The binder covers a patch of strands and adjoining loops on a fimbrial-type adhesion domain-containing protein from Stenotrophomonas, a surface where prolines and methionines lie among charged side chains. All structures here are computed, and every gain, loss or tie in binding is likewise an estimate, with nothing measured.

Target: MKDVPANALSGTGSSAGEEDFTVNMVCSHDNVPVELTLTDAHAPGNSGSLLAAAPGSDAAGVQIELLRNGLPVQLGMPWPYGMSQTGSNPISLSARYARSAGTLKAGAIVGEAVLMADYP

Starting antibody Fv: VH: QVQLVQSGAEVKKPGSSVKVSCKASGGTFRESAISWVRQAPGQGLEWMGGIIVIFGITNYAQKFQGRVTITADESTSTAYMELSSLRSEDTAVYYCARNHRSMYEFRFWGQGTLVTVSS VL: DIVMTQSPDSLAVSLGERATINCKSSQSLEFNDNGVNLLAWYQQKPGQPPKLLIYWASIRASGVPDRFSGSGSGTDFTLTISSLQAEDVAVYYCQQSLETPWTFGQGTKVEIK

In silico complex, binder last:
């Protein structure tokens, strides 16, 4: 993600630097129903949209927020992806910096999520 | 094979509480979601709420908010539903139901627990 | 709350004939990302818990016979039993899971004529 200046993150709940990205899920079969879940790799009980700071982070007062279809995700909650296709199956997401509570400190921020597929 | 075994039938007085257990076997309890659905005699099905076990995230139907508490104990692979301030219209068979992580569809059901509320 | 309305309330069908059950929702059940309809069908026999037949409006659950099929989208959904068998005598429920509280239709009793 690109750097953002501190003044773009003026108070708790503000956000900046939203970028779209695609994860490609490779499937062996057509027409398999798929549910997807995002979880926080560094805080497994996280049920919000803001990722815990991962190793290599030295910023404070800011977190990476994950979005799907323009809305914050709920970490830990599955959603219906749809039917698979053999080969690449795109998963469209976005991420942004979000101002959290506490003193804002400039620096690097790293967040890690696990994307899981379930075949109901 | 996933199985859900519920506690036995109960007879309760109005104003009291009931706590029904649902012990899971087979599959991974931690990775499951457990819902509670009730059925009054001769009536249809009513979702009460559920829990995503690994996260402890609960959702309750507004009708039961404040009266129902759903919990899970990973060490015993058991979910619980407690309904307080019982009334005669709470007489029903109470089912626990499980899907994998999702709460959308109920693939596995317990045998049901009859709770009778009478004076 | 999303209201689920089934029709008919009861249905008598001869062995081997087609049974058709309709379910209407008060709102579209399409999940807004991908066109999946969050509608499930359950079978319940007397003294037994419900059994999942169909999810996502049209996907047959594992172990459910091919004679059961689901169709429809938006607000109008259908469960079809293509050739009714004796063991299919039960009450059938539709269920939405788009918006909490999850809600069920009132049920349709299917009997042998």
């Amino acid at each position: 993600m690109k750097d953002v200046p501190a003044n773009a993150l003026s108070g708790t709940g503000s956000s900046a630097g939203e970028e779209d990205f695609t994860v490609n899920m490779v499937c062996s079969h057509d027409n398999v129903p798929v549910e997807l879940t995002l979880t926080d790799a560094h805080a497994p009980g996280n049920s919000g949209s803001l990722l815990a700071a991962a190793p290599g982070s030295d910023a404070a007062g800011v977190q990476i927020e994950l979005l799907r279809n323009g809305l914050p995700v709920q970490l830990g909650m599955p959603w219906p992806y749809g039917m698979s296709q053999t080969g690449s199956n795109p998963i469209s997401l976005s991420a942004r910096y979000a101002r959290s509570a506490g003193t804002l400190k400039a620096g690097a921020i790293v967040g890690e999520a696990v994307l899981m597929a379930d075949y109901p | 094979q996933v199985q859900l075994v519920q506690s036995g039938a109960e007879v309760k007085k109005p104003g009291s509480s009931v706590k029904v257990s649902c012990k899971a076997s087979g599959g991974t309890f931690r990775e499951s979601a457990i819902s509670w659905v009730r059925q009054a005699p001769g009536q249809g099905l009513e979702w009460m709420g559920g829990i995503i076990v690994i996260f402890g995230i609960t959702n309750y139907a507004q009708k039961f908010q404040g009266r129902v508490t759903i919990t899970a104990d990973e060490s015993t692979s058991t979910a619980y539903m407690e309904l307080s301030s019982l009334r005669s219209e709470d007489t029903a068979v109470y089912y626990c139901a499980r899907n994998h992580r999702s709460m959308y569809e109920f693939r596995f059901w317990g045998q049901g627990t009859l709770v009778t509320v009478s004076s | 709350d999303i209201v689920m309305t089934q029709s008919p309330d009861s249905l008598a069908v001869s062995l081997g004939e087609r049974a058709t059950i309709n379910c209407k929702s008060s709102q579209s059940l399409e999940f807004n990302d991908n066109g999946v309809n969050l509608l499930a069908w359950y079978q319940q026999k007397p003294g037994q818990p419900p059994k999942l037949l169909i999810y996502w409006a049209s996907i047959r659950a594992s172990g459910v016979p091919d004679r059961f099929s689901g169709s429809g989208s938006g607000t109008d959904f259908t469960l079809t039993i293509s050739s009714l068998q004796a063991e299919d005598v039960a009450v059938y429920y539709c269920q939405q899971s788009l918006e909490t509280p999850w809600t069920f239709g009132q049920g349709t009793k299917v009997e042998i004529k």

Numbering is sequential along each chain. Binder residues are marked HC (heavy chain) or LC (light chain), and unmarked residues belong to the target. Each round mutates the template, meaning the best design so far, and is compared with it.

In round 1, binding after HC I52L + LC F31L is predicted to be weaker. In the template, HC Ile52 rests against Met77, and LC Phe31 in CDR-L1 lies against Arg68, Trp79 and Pro80. The variant cannot be placed reliably, so its contacts offer no explanation.

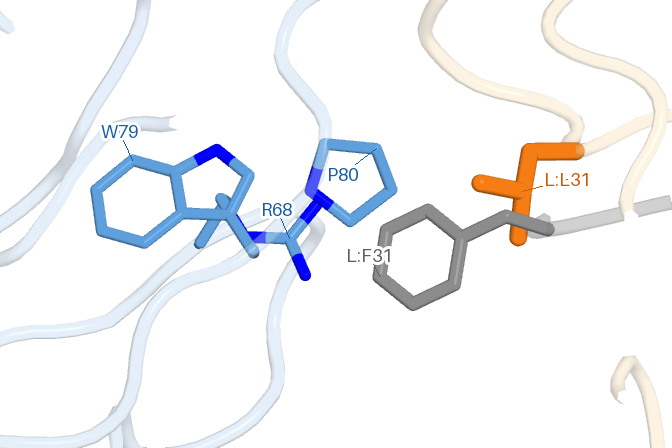
LC F31L beside Arg68, Trp79 and Pro80, with the old side chain gray, the new one orange and target residues blue. Throughout, dashed lines are the polar contacts of just the one model drawn; the discussion ignores those that don't recur across predictions.

If HC Y104M + LC F31L (round 2) is tested, it should come out behind the template. Methionine replaces a CDR-H3 tyrosine that hydrogen-bonds to the Pro78 backbone and leans on Pro78 and Pro80. The pose is again uncertain. Both rounds share LC Leu31, which suggests, without proving, that the ring there matters.

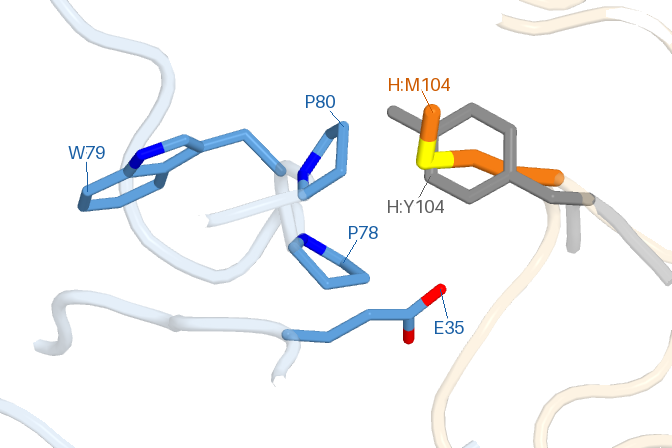
HC Y104M with Glu35, Pro78, Trp79 and Pro80.

The HC I52M + HC R107F variant of round 3 should bind about as well as the template. HC Met52 keeps the Met77 contact, and HC Phe107 settles against Pro120, which the arginine only grazed. HC Tyr104 loses its packing against Pro78, perhaps offsetting that gain.

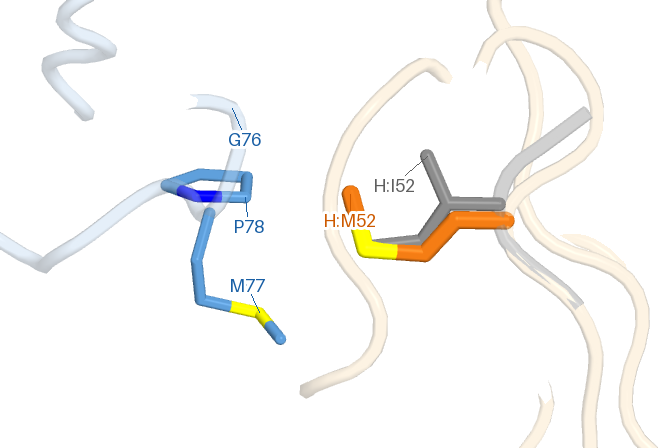
HC I52M with Gly76, Met77 and Pro78.

In round 4, the predicted interaction with HC S102Y + LC Y55W is essentially unaffected. HC residue 102 trades a hydrogen bond to Glu35 for packing against Pro78. The framework residue LC Trp55 covers Pro33 and Pro120 but lacks the tyrosine's bond to the Pro120 backbone. Added nonpolar contact may balance these and other lost contacts.

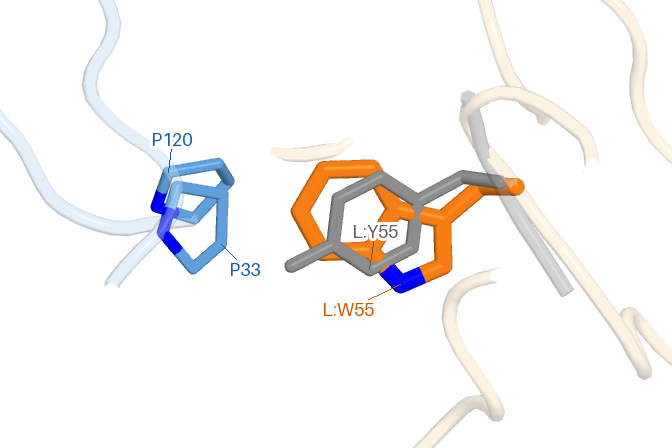
LC Y55W with Pro33 and Pro120.

After HC I57N + LC F31W in round 5, the binder is expected to hold on about as tightly as the template. HC Asn57 only brushes Ser47, where the isoleucine sat snugly. LC Trp31 gives up Arg68 but keeps Trp79 and Pro80, so a larger ring seems tolerated.

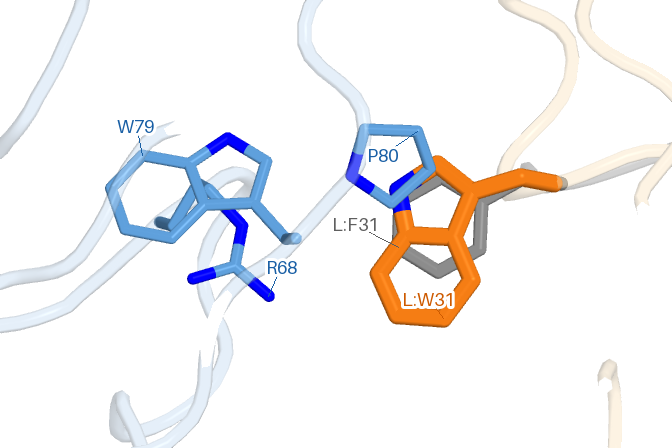
LC F31W with Arg68, Trp79 and Pro80.

Round 6 sets HC E105R + LC F31Y against the template, and the prediction is better binding. HC Glu105 sat near the like-charged Glu35, and arginine turns that likely repulsion into a salt bridge. LC Tyr31 keeps a ring against Trp79 and Pro80 and adds a hydrogen bond to Arg68, while HC Ser102 now meets Pro78. Either mutation could be responsible, and both enter the new template.

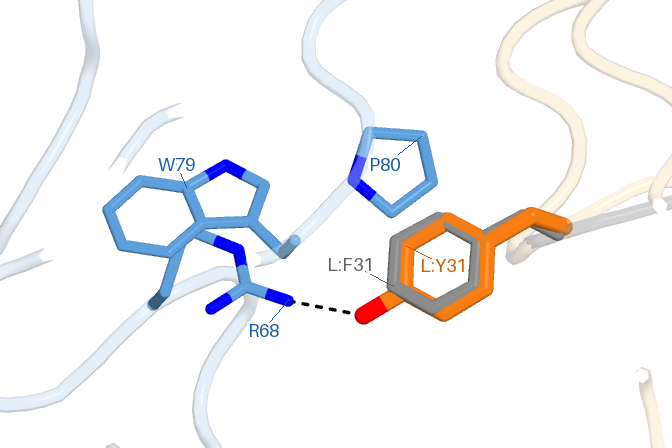
LC F31Y with Arg68, Trp79 and Pro80.

Binding after HC Y104H + LC Y55W in round 7 is computed to be about the same. HC His104 loses the bond to the Pro78 backbone and scarcely reaches that residue. LC Trp55 exchanges the Pro120 backbone bond for contact with Pro33. Neither bond appears essential.

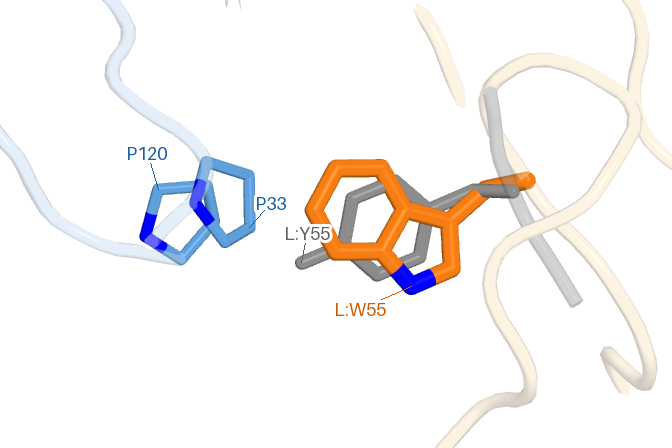
LC Y55W with Pro33 and Pro120.

If HC F55W + LC Y31K (round 8) is tested, it should fall behind the template. In CDR-H2, HC Trp55 leaves Ser47, reaches Thr39 and Pro44, and hydrogen-bonds to the Gly76 backbone. LC Lys31 gives up the tyrosine's packing and hydrogen bond and puts a positive charge beside Arg68. That plausibly outweighs the gains, which include a salt bridge from LC Asp33 to Arg68.

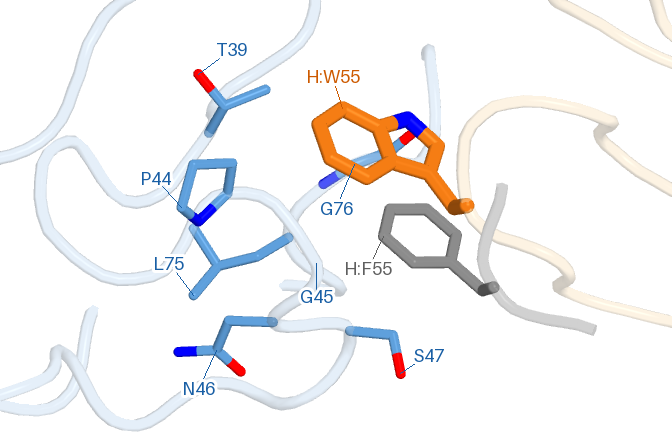
HC F55W with Thr39, Pro44, Gly45, Ser47 and Gly76.

The HC I54T + LC V36L variant of round 9 should bind as well as the template. Neither side chain at HC 54 makes lasting contact. LC Leu36 keeps Pro80 and extends to Gly82, and HC Arg101 pairs with Asp118, but LC Tyr31 slips off Trp79.

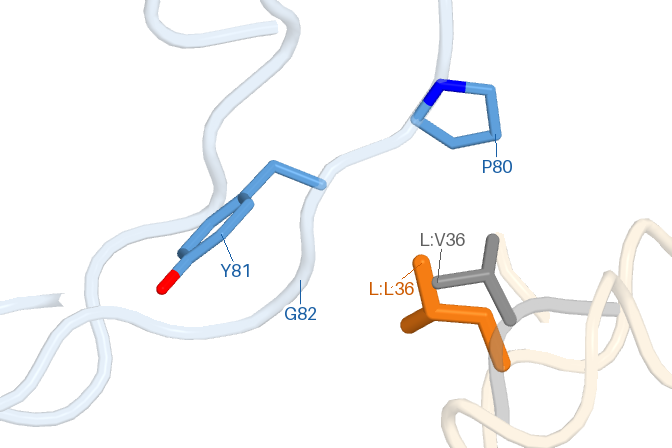
LC V36L with Pro80, Tyr81 and Gly82.

In round 10, the modelled interaction with HC R107N + LC W56L suffers badly. HC Arg107 only skimmed Pro120, whereas LC Trp56 in CDR-L2 spanned Pro33, Val34, Pro80, Gly82 and Met83. Leucine is probably too small for that nonpolar patch, though the variant has no dependable pose to confirm it.

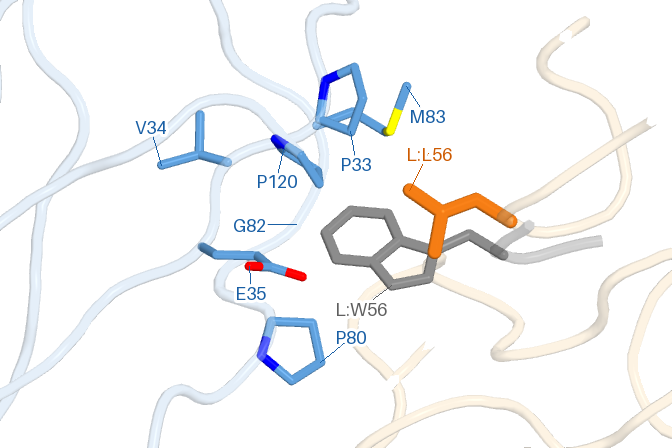
LC W56L with Pro33, Val34, Pro80, Gly82 and Met83.

After HC Y104N + LC Y55G in round 11, the binder is predicted to hold on more loosely than the template. HC Asn104 loses the Pro78 backbone bond and makes only glancing contact with Glu35 and Pro78. LC Gly55 has no side chain to replace the tyrosine's packing and bonding at Pro120.

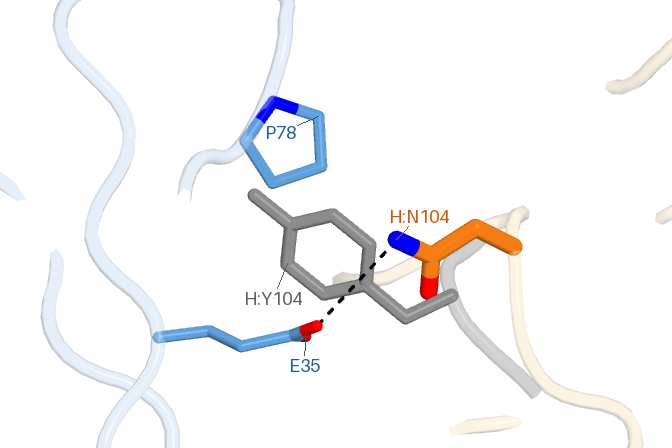
HC Y104N with Glu35 and Pro78, the old binder laid onto the new pose.

Round 12 compares LC N34L + LC Y55W with the template, and predicted binding is equivalent. LC Leu34 swaps a hydrogen bond to the Pro80 backbone for packing against Tyr81 and Gly82. LC Trp55 again covers Pro33 and Pro120, so either large ring appears to serve there.

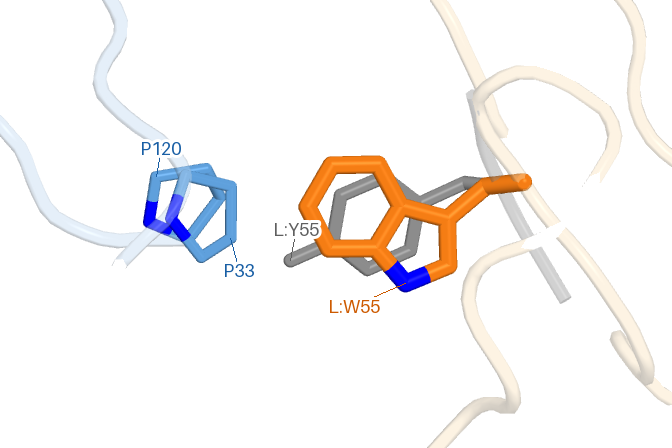
LC Y55W with Pro33 and Pro120.

Binding after HC S102P + HC R105D in round 13 is expected to be weaker. The serine's contact with Pro78 and the arginine's salt bridge to Glu35 both vanish, and neither replacement engages the target steadily. Aspartate cannot pair with Glu35, and proline may also distort CDR-H3.

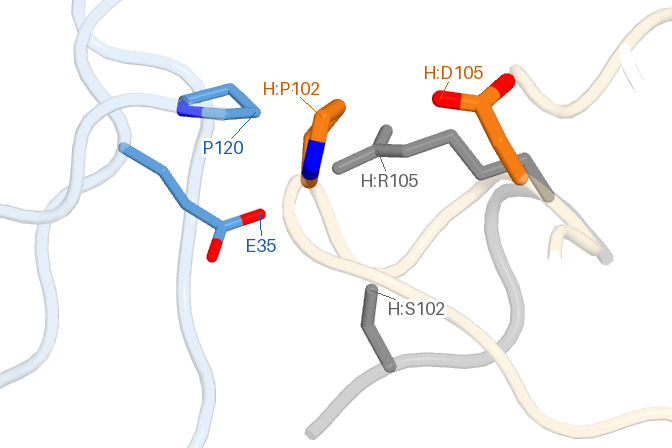
HC S102P + HC R105D with Glu35 and Pro120, the old binder laid onto the new pose.

If HC R101I + LC Y31H (round 14) is tested, it should finish far behind the template. HC Arg101 lay along Pro78 and Met116, which the shorter isoleucine hardly reaches. LC His31 keeps Pro80 but loses Trp79 and the Arg68 bond. Both side chains may be too short, and their effects cannot be separated.

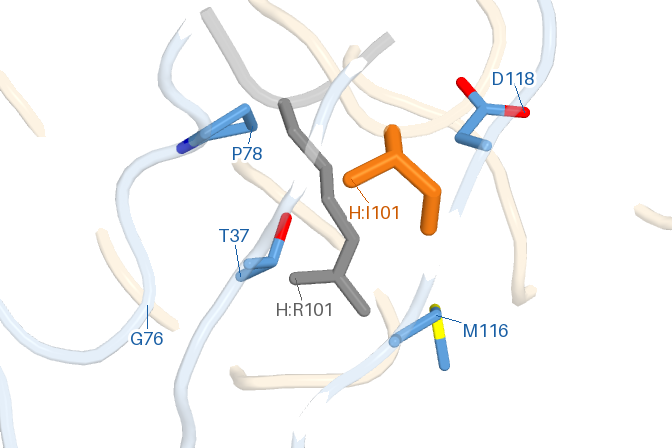
HC R101I with Thr37, Pro78, Met116 and Asp118.

The HC H100N + HC Y104N variant of round 15 should bind about as well as the template. HC residue 100 stays peripheral, shifting from Asp118 toward Tyr119 and Pro120. HC Asn104 loses the Pro78 bond, while HC Arg101 pairs with Asp118. Since HC Y104N is tolerated here, LC Y55G is the likelier cause of the drop in round 11.

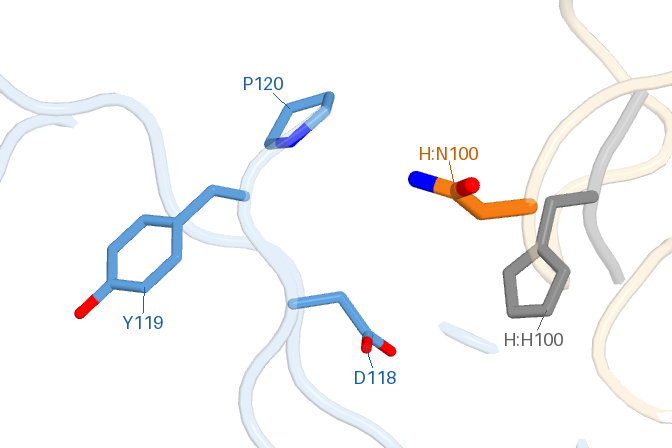
HC H100N with Asp118, Tyr119 and Pro120.

In round 16, the predicted interaction with LC N34Y + LC L38F suffers. LC Tyr34 loses the Pro80 backbone bond and only brushes Tyr81, without the replacement packing that leucine supplied. LC Phe38 meets Pro80 just as the original leucine did. The extra bulk may fit poorly at either position.

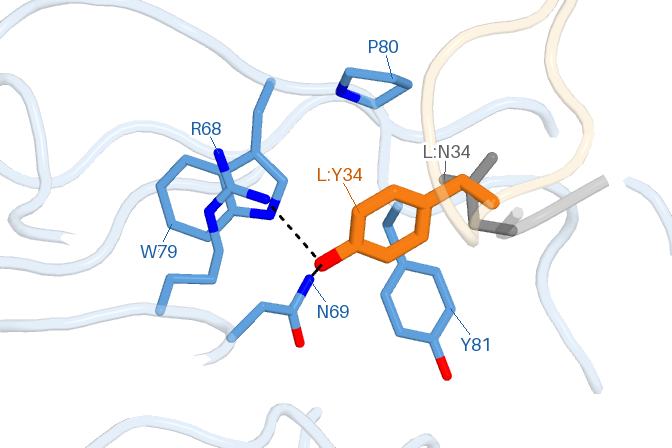
LC N34Y with Arg68, Pro80 and Tyr81.

After HC F55L + LC N32E in round 17, the binder is predicted to hold on far more tightly than the template. HC Leu55 keeps Gly45, Ser47 and Gly76 and adds Met77. LC Asn32 only grazed Arg68 and Asn69, whereas glutamate forms a salt bridge with the first and a hydrogen bond with the second. HC Arg107 also bonds to the Pro120 backbone. Charge pairing and closer fit could both contribute, and both mutations are kept.

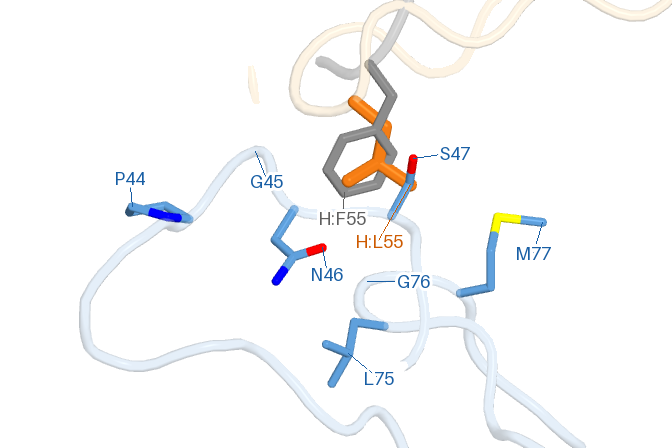
HC F55L with Gly45, Ser47, Gly76 and Met77.

The best design is thus HC F55L + HC E105R + LC F31Y + LC N32E. It has a confidently modelled interface and is predicted to bind far better than the starting Fv.

Final sequence: VH: QVQLVQSGAEVKKPGSSVKVSCKASGGTFRESAISWVRQAPGQGLEWMGGIIVILGITNYAQKFQGRVTITADESTSTAYMELSSLRSEDTAVYYCARNHRSMYRFRFWGQGTLVTVSS VL: DIVMTQSPDSLAVSLGERATINCKSSQSLEYEDNGVNLLAWYQQKPGQPPKLLIYWASIRASGVPDRFSGSGSGTDFTLTISSLQAEDVAVYYCQQSLETPWTFGQGTKVEIK

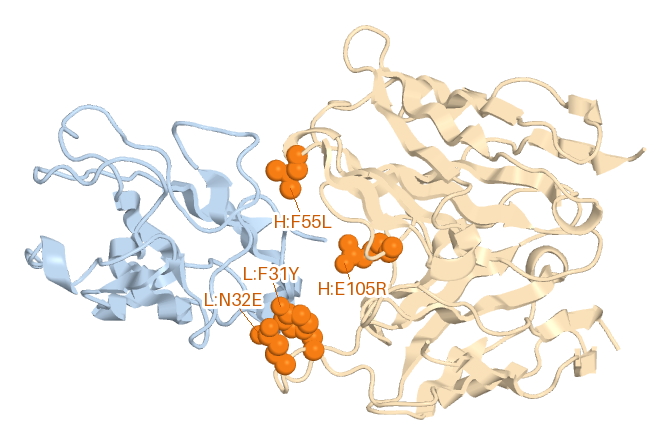
The final complex, with the target pale blue, the binder pale orange and side chains that differ from the start as orange spheres.

For this target, the predictions favor an aromatic core flanked by complementary charges, although paired mutations leave individual credit uncertain. The core is LC Trp56 across the patch from Pro33 to Met83, LC Tyr31 against Trp79 and Pro80 with a bond to Arg68, and tyrosine or tryptophan at LC 55 beside Pro120. Around it, they favor arginine at HC 105 facing Glu35, glutamate at LC 32 facing Arg68 and Asn69, the long HC Arg101 along Pro78 and Met116, and leucine at HC 55 near Met77. HC 54, 57, 100 and 104 appear more forgiving.

The predictions argue against like charges beside Glu35 or Arg68, smaller side chains at LC 31, 55 or 56 or HC 101, and introducing rings at both LC 34 and 38. Extra contact alone is a poor guide: the HC Arg101 salt bridge to Asp118 appears only in variants predicted to tie or lose.